Fitting a nanobody to a charged and apolar site on a putative nucleotidyltransferase

The site on this bacterial putative nucleotidyltransferase posed a problem of mixed chemistry. Aspartate-rich loops and strands lay beside phenylalanine and isoleucine side chains, which were in turn flanked by arginines. Burying apolar groups is generally favorable, whereas stripping water from a charge is costly unless a partner replaces it, and a binder here had to balance the two.

The target sequence was: MKASEALDLHREEIRRIILANKAENPRVFGSVATGLDDEDSDLDILLDPTDGMDLFDLNGLANDLEELLHVSVDVITERSIRPRFRDSILSSTRPL

The starting nanobody, of 124 residues, was: QVQLVESGGGLVQAGDSLTLSCAASGRSVKRYNMGWFRQHPGKEREFVASISKLFGSIYYADSVKGRFTISRDDVKNMVYLQMNSLKPEDTAVYYCAADGSLFGSDDAGEYDYWGQGTQVTVSS

Folding the sequences together gives this model.
């Protein structure tokens, strides 16, 4: 199953999990956001942390979503974006 | 785990063109940031070009910009480096490399998988 298909199938549950885990404003980026994903593509999620979210929280959230979706999931914040990718990522996001 | 094999190196004259190929096996090249690096005699490996898994973004070292072109063929599972207007200072062993992290890099230390290298010699 492609990441875009897993997203469409589970969109409301994904939002609920994210909001329950110290994060808000989830957006997709990468190949799913551009419509170019395939069976090997990750689901790439950009979100805003709340309430002192740390790396353990972020990694735990990514793992929970991978268990739900059975696709590889990357979860990042704006602070973790490497400068050379910042404009490309931020201009390509779509709301989750 | 991906295995990488470079080919296409050789002896050429200044001004010539040459295409290097990197055949990947075990995993699709689409899952990796793919890079070309080169090593001049007595020097550390230096970045030449990369194509990121994120957006297929392409980056070049300043010394090769406008002369070299990196490309990827996902069907054949190949990465190429087209080298035009070759100069004697392009003489080096060229390496194909792969990195599975989300973001690509110019830093050889971030790449986990490497080919054996192919020698390019540009005579004046």
């Amino acid at each position: 199953m492609k990441a875009s298909e897993a997203l469409d199938l589970h969109r409301e549950e994904i939002r609920r999990i994210i909001l329950a885990n110290k994060a808000e404003n989830p957006r997709v980026f990468g190949s799913v956001a551009t419509g170019l994903d395939d069976e090997d593509s990750d689901l790439d999620i950009l979100l805003d942390p709340t309430d002192g979210m740390d790396l353990f929280d972020l990694n735990g959230l990514a793992n929970d979503l991978e268990e739900l979706l059975h696709v590889s999931v990357d979860v990042i914040t704006e602070r973790s974006i490497r400068p050379r990718f910042r404009d490309s990522i931020l201009s390509s996001t779509r709301p989750l | 785990q991906v295995q990488l094999v470079e080919s296409g190196g050789g002896l050429v004259q200044a001004g010539d063109s040459l295409t290097l190929s990197c055949a990947a096996s075990g995993r699709s090249v689409k899952r990796y940031n793919m890079g070309w690096f080169r090593q001049h005699p007595g020097k550390e490996r230096e970045f030449v070009a990369s194509i990121s898994k994120l957006f297929g973004s392409i980056y070049y070292a300043d010394s090769v910009k406008g002369r070299f072109t990196i490309s990827r063929d996902d069907v054949k599972n190949m990465v190429y480096l087209q080298m035009n207007s070759l100069k004697p200072e392009d003489t080096a062993v060229y390496y194909c490399a792969a990195d599975g992290s989300l973001f690509g890099s110019d830093d050889a230390g971030e790449y986990d998988y490497w080919g054996q290298g192919t020698q390019v010699t540009v005579s004046s």

All structures and changes in binding were computed, and none was confirmed by measurement. Each candidate was made from the running best. Target residues are identified as such below, and all others belong to the nanobody, whose binding loops are CDR1, CDR2 and CDR3.

The first candidate carried aspartate in place of Arg31 in CDR1 and threonine in place of Ser52 in CDR2. Predicted binding deteriorated sharply. Arg31 had formed a salt bridge and a backbone hydrogen bond with target Asp40, while Ser52 had rested against target Phe85. The variant could not be placed reliably, so charge repulsion at position 31 and crowding at 52 both remained conjectures.

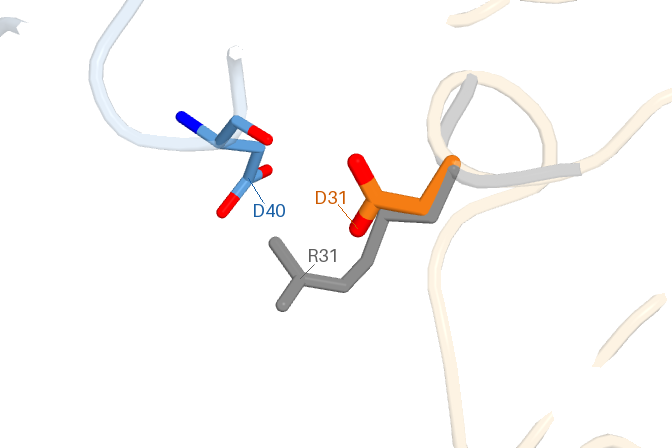
Aspartate in place of Arg31, overlaid on the earlier pose near target Asp40, with the old side chain gray, the new one orange and the target's residues blue. Each close-up shows one of several predicted models, with close polar atoms joined by dashes; the discussion ignores those that don't recur across predictions.

Methionine in place of Leu102, in CDR3, left the modelled hold on the target looser. Leucine had lain against target Asp74. Methionine is also apolar, though more flexible, but no dependable pose emerged to explain the loss. The starting design remained the running best.

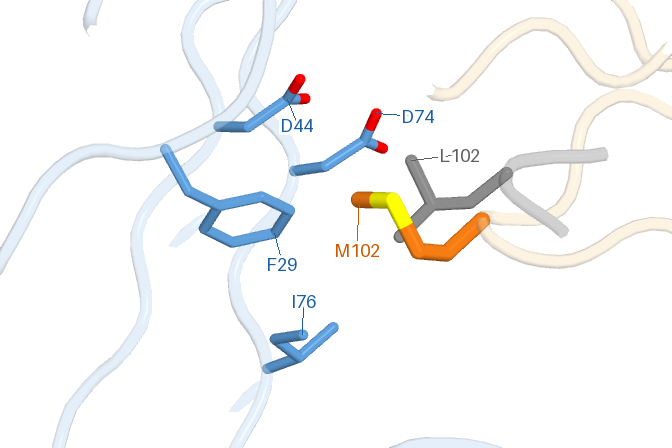
Methionine in place of Leu102, with target Phe29, Asp44, Asp74 and Ile76.

The variant with glutamine in place of Tyr59 in CDR2 and aspartate in place of Gly104 in CDR3 was predicted to gain affinity. Gln59 lay against target Arg84, as tyrosine had. Asp104 kept the backbone hydrogen bond to target Arg82 and added a salt bridge to target Arg84, while Ser57 gained contacts with target Arg84 and Phe85. The new charge pair was a plausible cause, although neither substitution was tested alone. Both were carried forward.

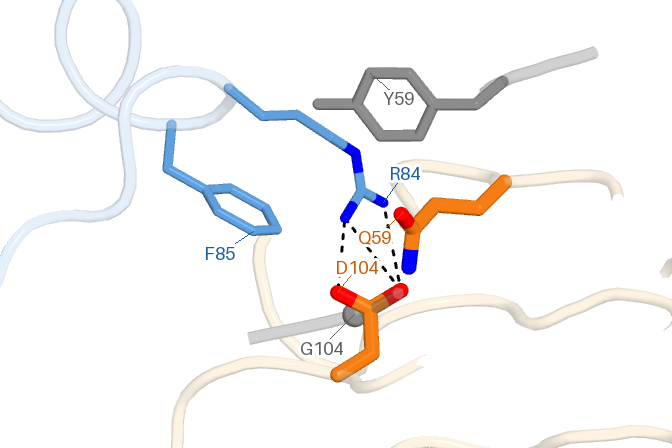
Aspartate in place of Gly104 and glutamine in place of Tyr59, with target Arg84 and Phe85.

The computed effect of phenylalanine in place of Ser57, in CDR2, was an improvement. The ring gave up serine's hydrogen bonds to target Arg84, kept contact with target Phe85 and reached target Ser88. Asp104 also lost its backbone bond to target Arg82. Covering more of the helical surface apparently outweighed these polar losses, and Phe57 joined the running best.

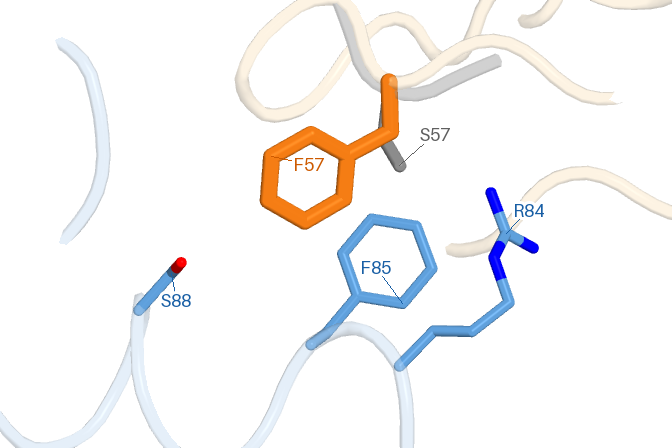
Phenylalanine in place of Ser57, with target Arg84, Phe85 and Ser88.

With threonine in place of Ser28 in CDR1 and arginine in place of Leu102, binding was expected to weaken. Position 28 still touched target Asp40. Leu102 had by now been contacting target Phe29, Asp74 and Ile76; arginine paired with the aspartate and retained the isoleucine but left the phenylalanine. Leu54 and Phe103 also lost apolar contacts. The salt bridge may not have repaid the lost packing, though Thr28 could have contributed.

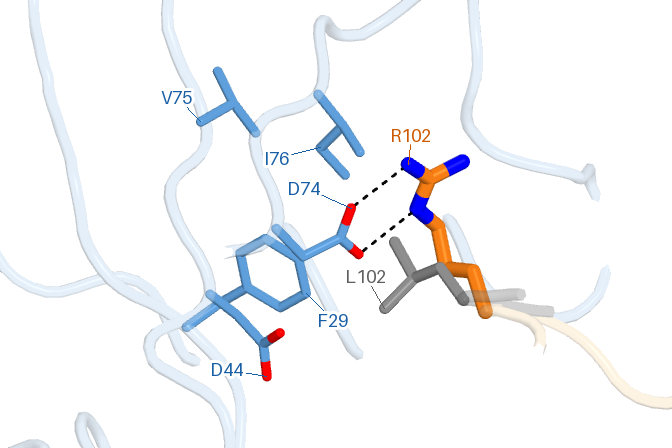
Arginine in place of Leu102, with target Phe29, Asp44, Asp74 and Ile76.

Modelled binding with isoleucine in place of Phe103, in CDR3, deteriorated severely. The phenyl ring had nestled among target Ile81, Arg82, Phe85 and Ile89, and without it no credible complex was found. A smaller, branched side chain probably could not fill that space, however hydrophobic it was.

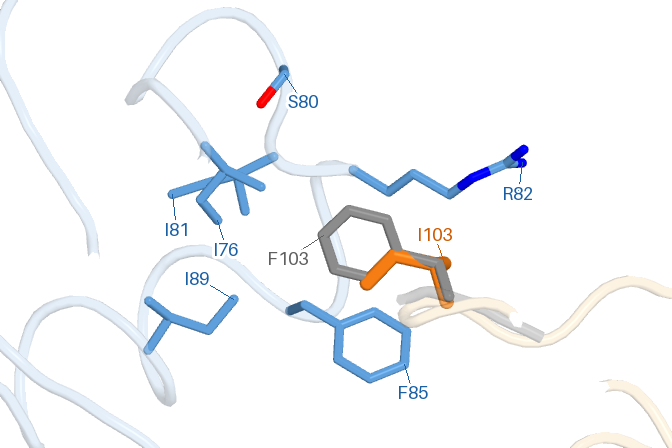
Isoleucine in place of Phe103, with target Ile81, Arg82, Phe85 and Ile89.

Lysine in place of Ser52 left the predicted hold far looser. The small serine had sat against target Phe85, where a long, charged side chain might have found neither room nor a partner. The variant's placement was too uncertain to confirm this.

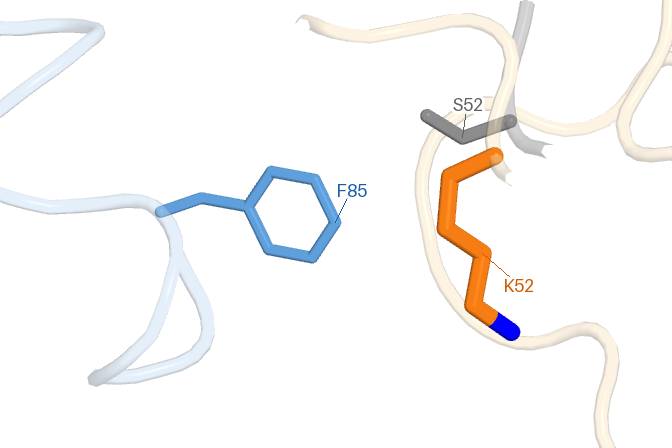
Lysine in place of Ser52, with target Phe85.

The candidate with leucine in place of Arg31 was predicted to keep about the affinity of the running best, and was not adopted. Leucine still touched target Asp40 but lacked arginine's salt bridge to it and hydrogen bond to target Ser72. Those bonds seemed to bring little net benefit, as is common where water competes for polar groups.

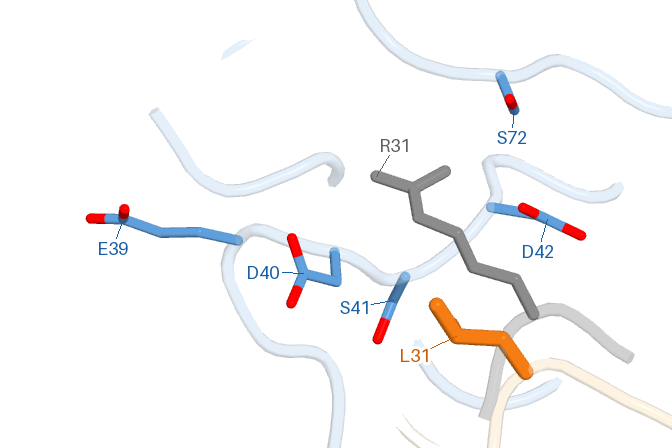
Leucine in place of Arg31, with target Asp40, Asp42 and Ser72.

Judged against the running best, the effect of glycine in place of Leu102 was a reduction in computed binding. Leucine's contacts with target Phe29, Asp74 and Ile76 vanished, and glycine made no lasting ones. Removing the side chain presumably uncovered this patch and may have loosened the loop.

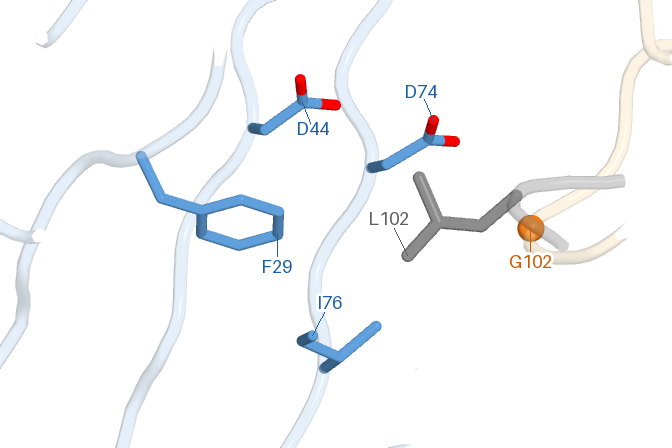
Glycine in place of Leu102, with target Phe29, Asp74 and Ile76.

The expected result of tyrosine in place of both Gln59 and the CDR3 residue Asp107 was weaker binding. Tyr59 only grazed target Arg84, against which glutamine had packed, and neither residue at 107 engaged the target consistently. Poorer packing at 59 was one possible cause, and an indirect effect of losing the charge at 107 another.

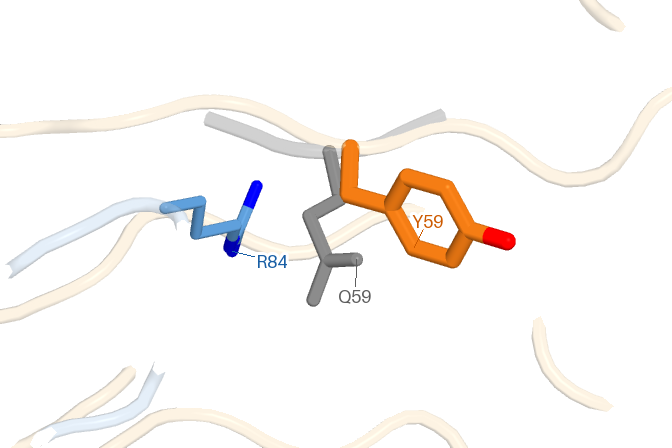
Tyrosine in place of Gln59, with target Arg84.

With aspartate in place of Leu102, predicted binding deteriorated. The carboxylate lay close to target Asp44 and Asp74, and leucine's contacts with target Phe29 and Ile76 were gone. Arg31 also lost its salt bridge. Repulsion between like charges probably accompanied the cost of lost apolar packing.

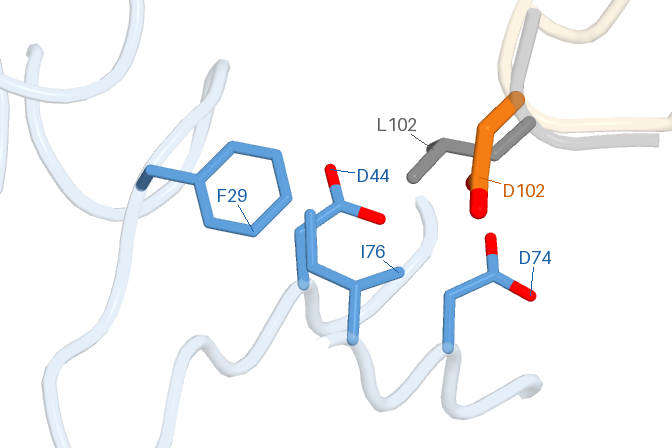
Aspartate in place of Leu102, with target Phe29, Asp44, Asp74 and Ile76.

Phenylalanine in place of Leu54, in CDR2, left the modelled hold much as it was. The ring retained target Phe29 and Phe85 but exchanged target Ile89 for target Gly30 and Asp44. Elsewhere, Arg27 and Ser28 gained polar bonds to target Asp40, and Phe55 reached target Ser92. The added contacts brought no evident advantage, and Leu54 stayed.

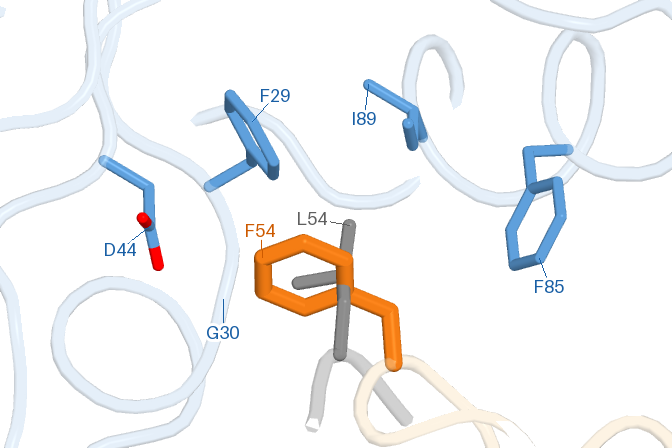
Phenylalanine in place of Leu54, with target Phe29, Gly30, Asp44, Phe85 and Ile89.

The variant with tyrosine in place of Gln59 and glycine in place of Asp104 was computed to lose affinity. Tyr59 still met target Arg84 and Gly104 recovered the backbone bond to target Arg82, but the salt bridges from position 104 to target Arg84 and from Arg31 to target Asp40 disappeared. This reversal supported the value of Gln59 and Asp104 together, without separating them.

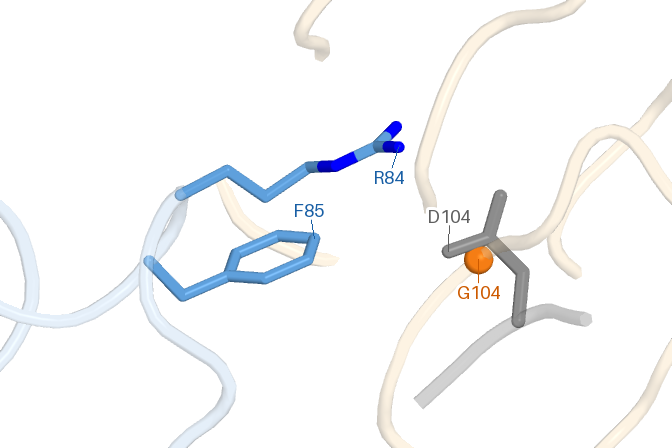
Glycine in place of Asp104, with target Arg84 and Phe85.

The predicted effect of serine in place of Arg31 was an improvement. Serine gave up the salt bridge to target Asp40 but stayed against that residue and hydrogen-bonded to its backbone. Arg27, also in CDR1, now engaged the same aspartate through packing, a salt bridge and a bond to its backbone. A small polar residue seemed to permit an arrangement that neither arginine nor leucine had, and Ser31 was carried forward.

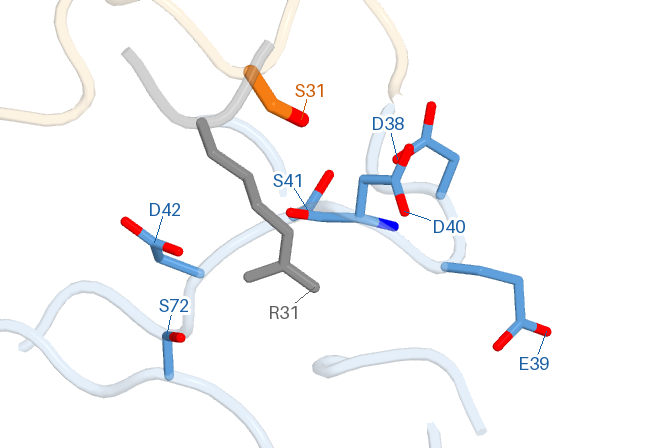
Serine in place of Arg31, with target Asp38, Asp40, Asp42 and Ser72.

With tyrosine in place of both Lys30, in CDR1, and Phe103, binding was expected to become weaker. Tyr30 lost lysine's salt bridge to target Asp38 and its bond to the backbone of target Leu36, and Ser28 lost hydrogen bonds to the same acidic loop. Tyr103 bonded to the backbone of target Arg82 but no longer reached target Ile81 or Ile89. Either the lost charge pair or a hydroxyl in apolar surroundings could have been responsible.

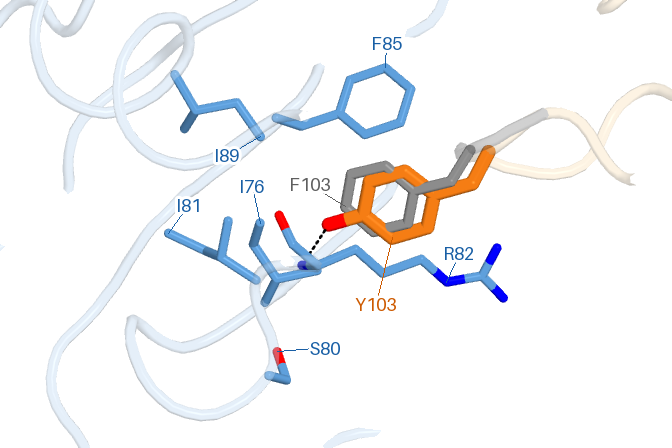
Tyrosine in place of Phe103, with target Ile81, Arg82, Phe85 and Ile89.

Computed binding with arginine in place of Ser31 and tyrosine in place of Gln59 deteriorated greatly. Arg31 formed a salt bridge with target Asp42, but Arg27 lost all contact with target Asp40. Tyr59 remained against target Arg84. The result was consistent with a long side chain at 31 displacing Arg27, although tyrosine's share was unknown.

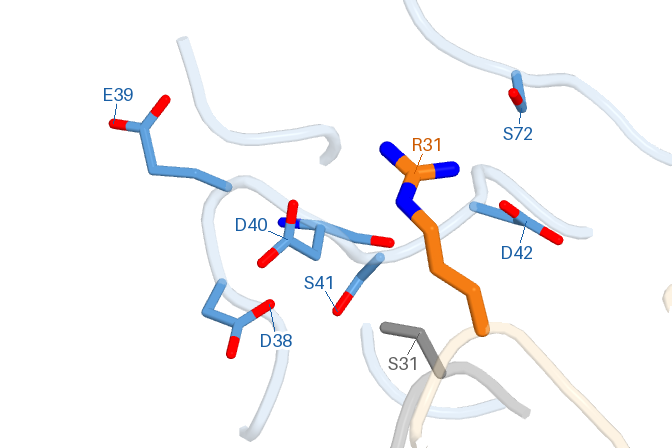
Arginine in place of Ser31, with target Asp38, Asp40 and Asp42.

Leucine in place of Ser31, together with arginine in place of Phe57, left the predicted hold much looser. Leu31 lacked serine's bond to the backbone of target Asp40, and Arg27 again let go of that residue. Arg57 kept target Phe85 and bonded to the backbone of target Arg84, but lost target Ser88. Both changes undid earlier gains, so both probably contributed.

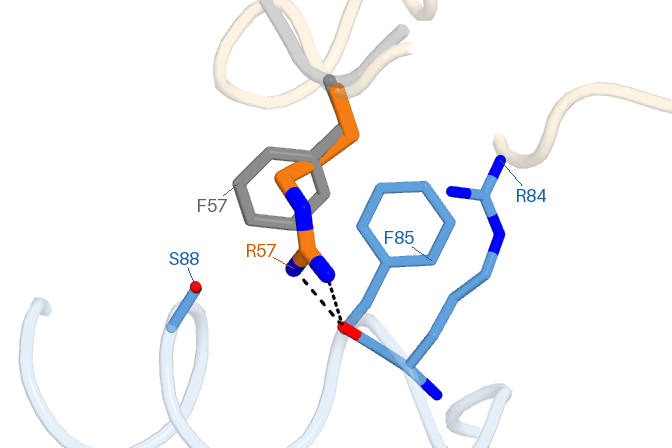
Arginine in place of Phe57, with target Arg84, Phe85 and Ser88.

The best design overall carried serine in place of Arg31, phenylalanine in place of Ser57, glutamine in place of Tyr59 and aspartate in place of Gly104. Its interface was modelled with confidence, and it was predicted to bind far better than the starting nanobody.

Its sequence was: QVQLVESGGGLVQAGDSLTLSCAASGRSVKSYNMGWFRQHPGKEREFVASISKLFGFIQYADSVKGRFTISRDDVKNMVYLQMNSLKPEDTAVYYCAADGSLFDSDDAGEYDYWGQGTQVTVSS

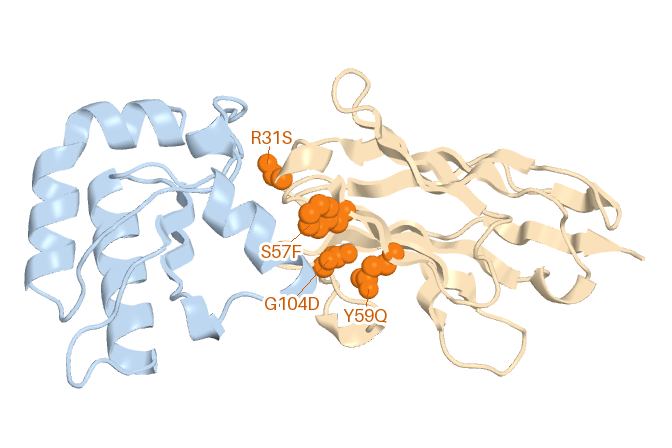
The whole final complex, with the target pale blue, the nanobody pale orange and the side chains that differ from the start as orange spheres.

Taken together, the predictions favored an apolar center with charged and polar flanks. At the center they preferred phenylalanine at 103 among target Ile81, Phe85 and Ile89, leucine at 102 on target Phe29 and Ile76, and phenylalanine at 57 on target Phe85 and Ser88. Position 54 accepted leucine or phenylalanine, and Phe55, never varied, covered the adjoining helix. Toward target Arg84 they favored Asp104 together with Gln59. Along the target's acidic loop they favored a small, polar Ser31, with Arg27, Lys30 and Lys53 pairing with target Asp40, Asp38 and Asp42, respectively. They argued against lysine at 52, isoleucine at 103, long side chains at 31, and methionine, glycine or a charge at 102, and gave no support to trading apolar packing for a new polar bond.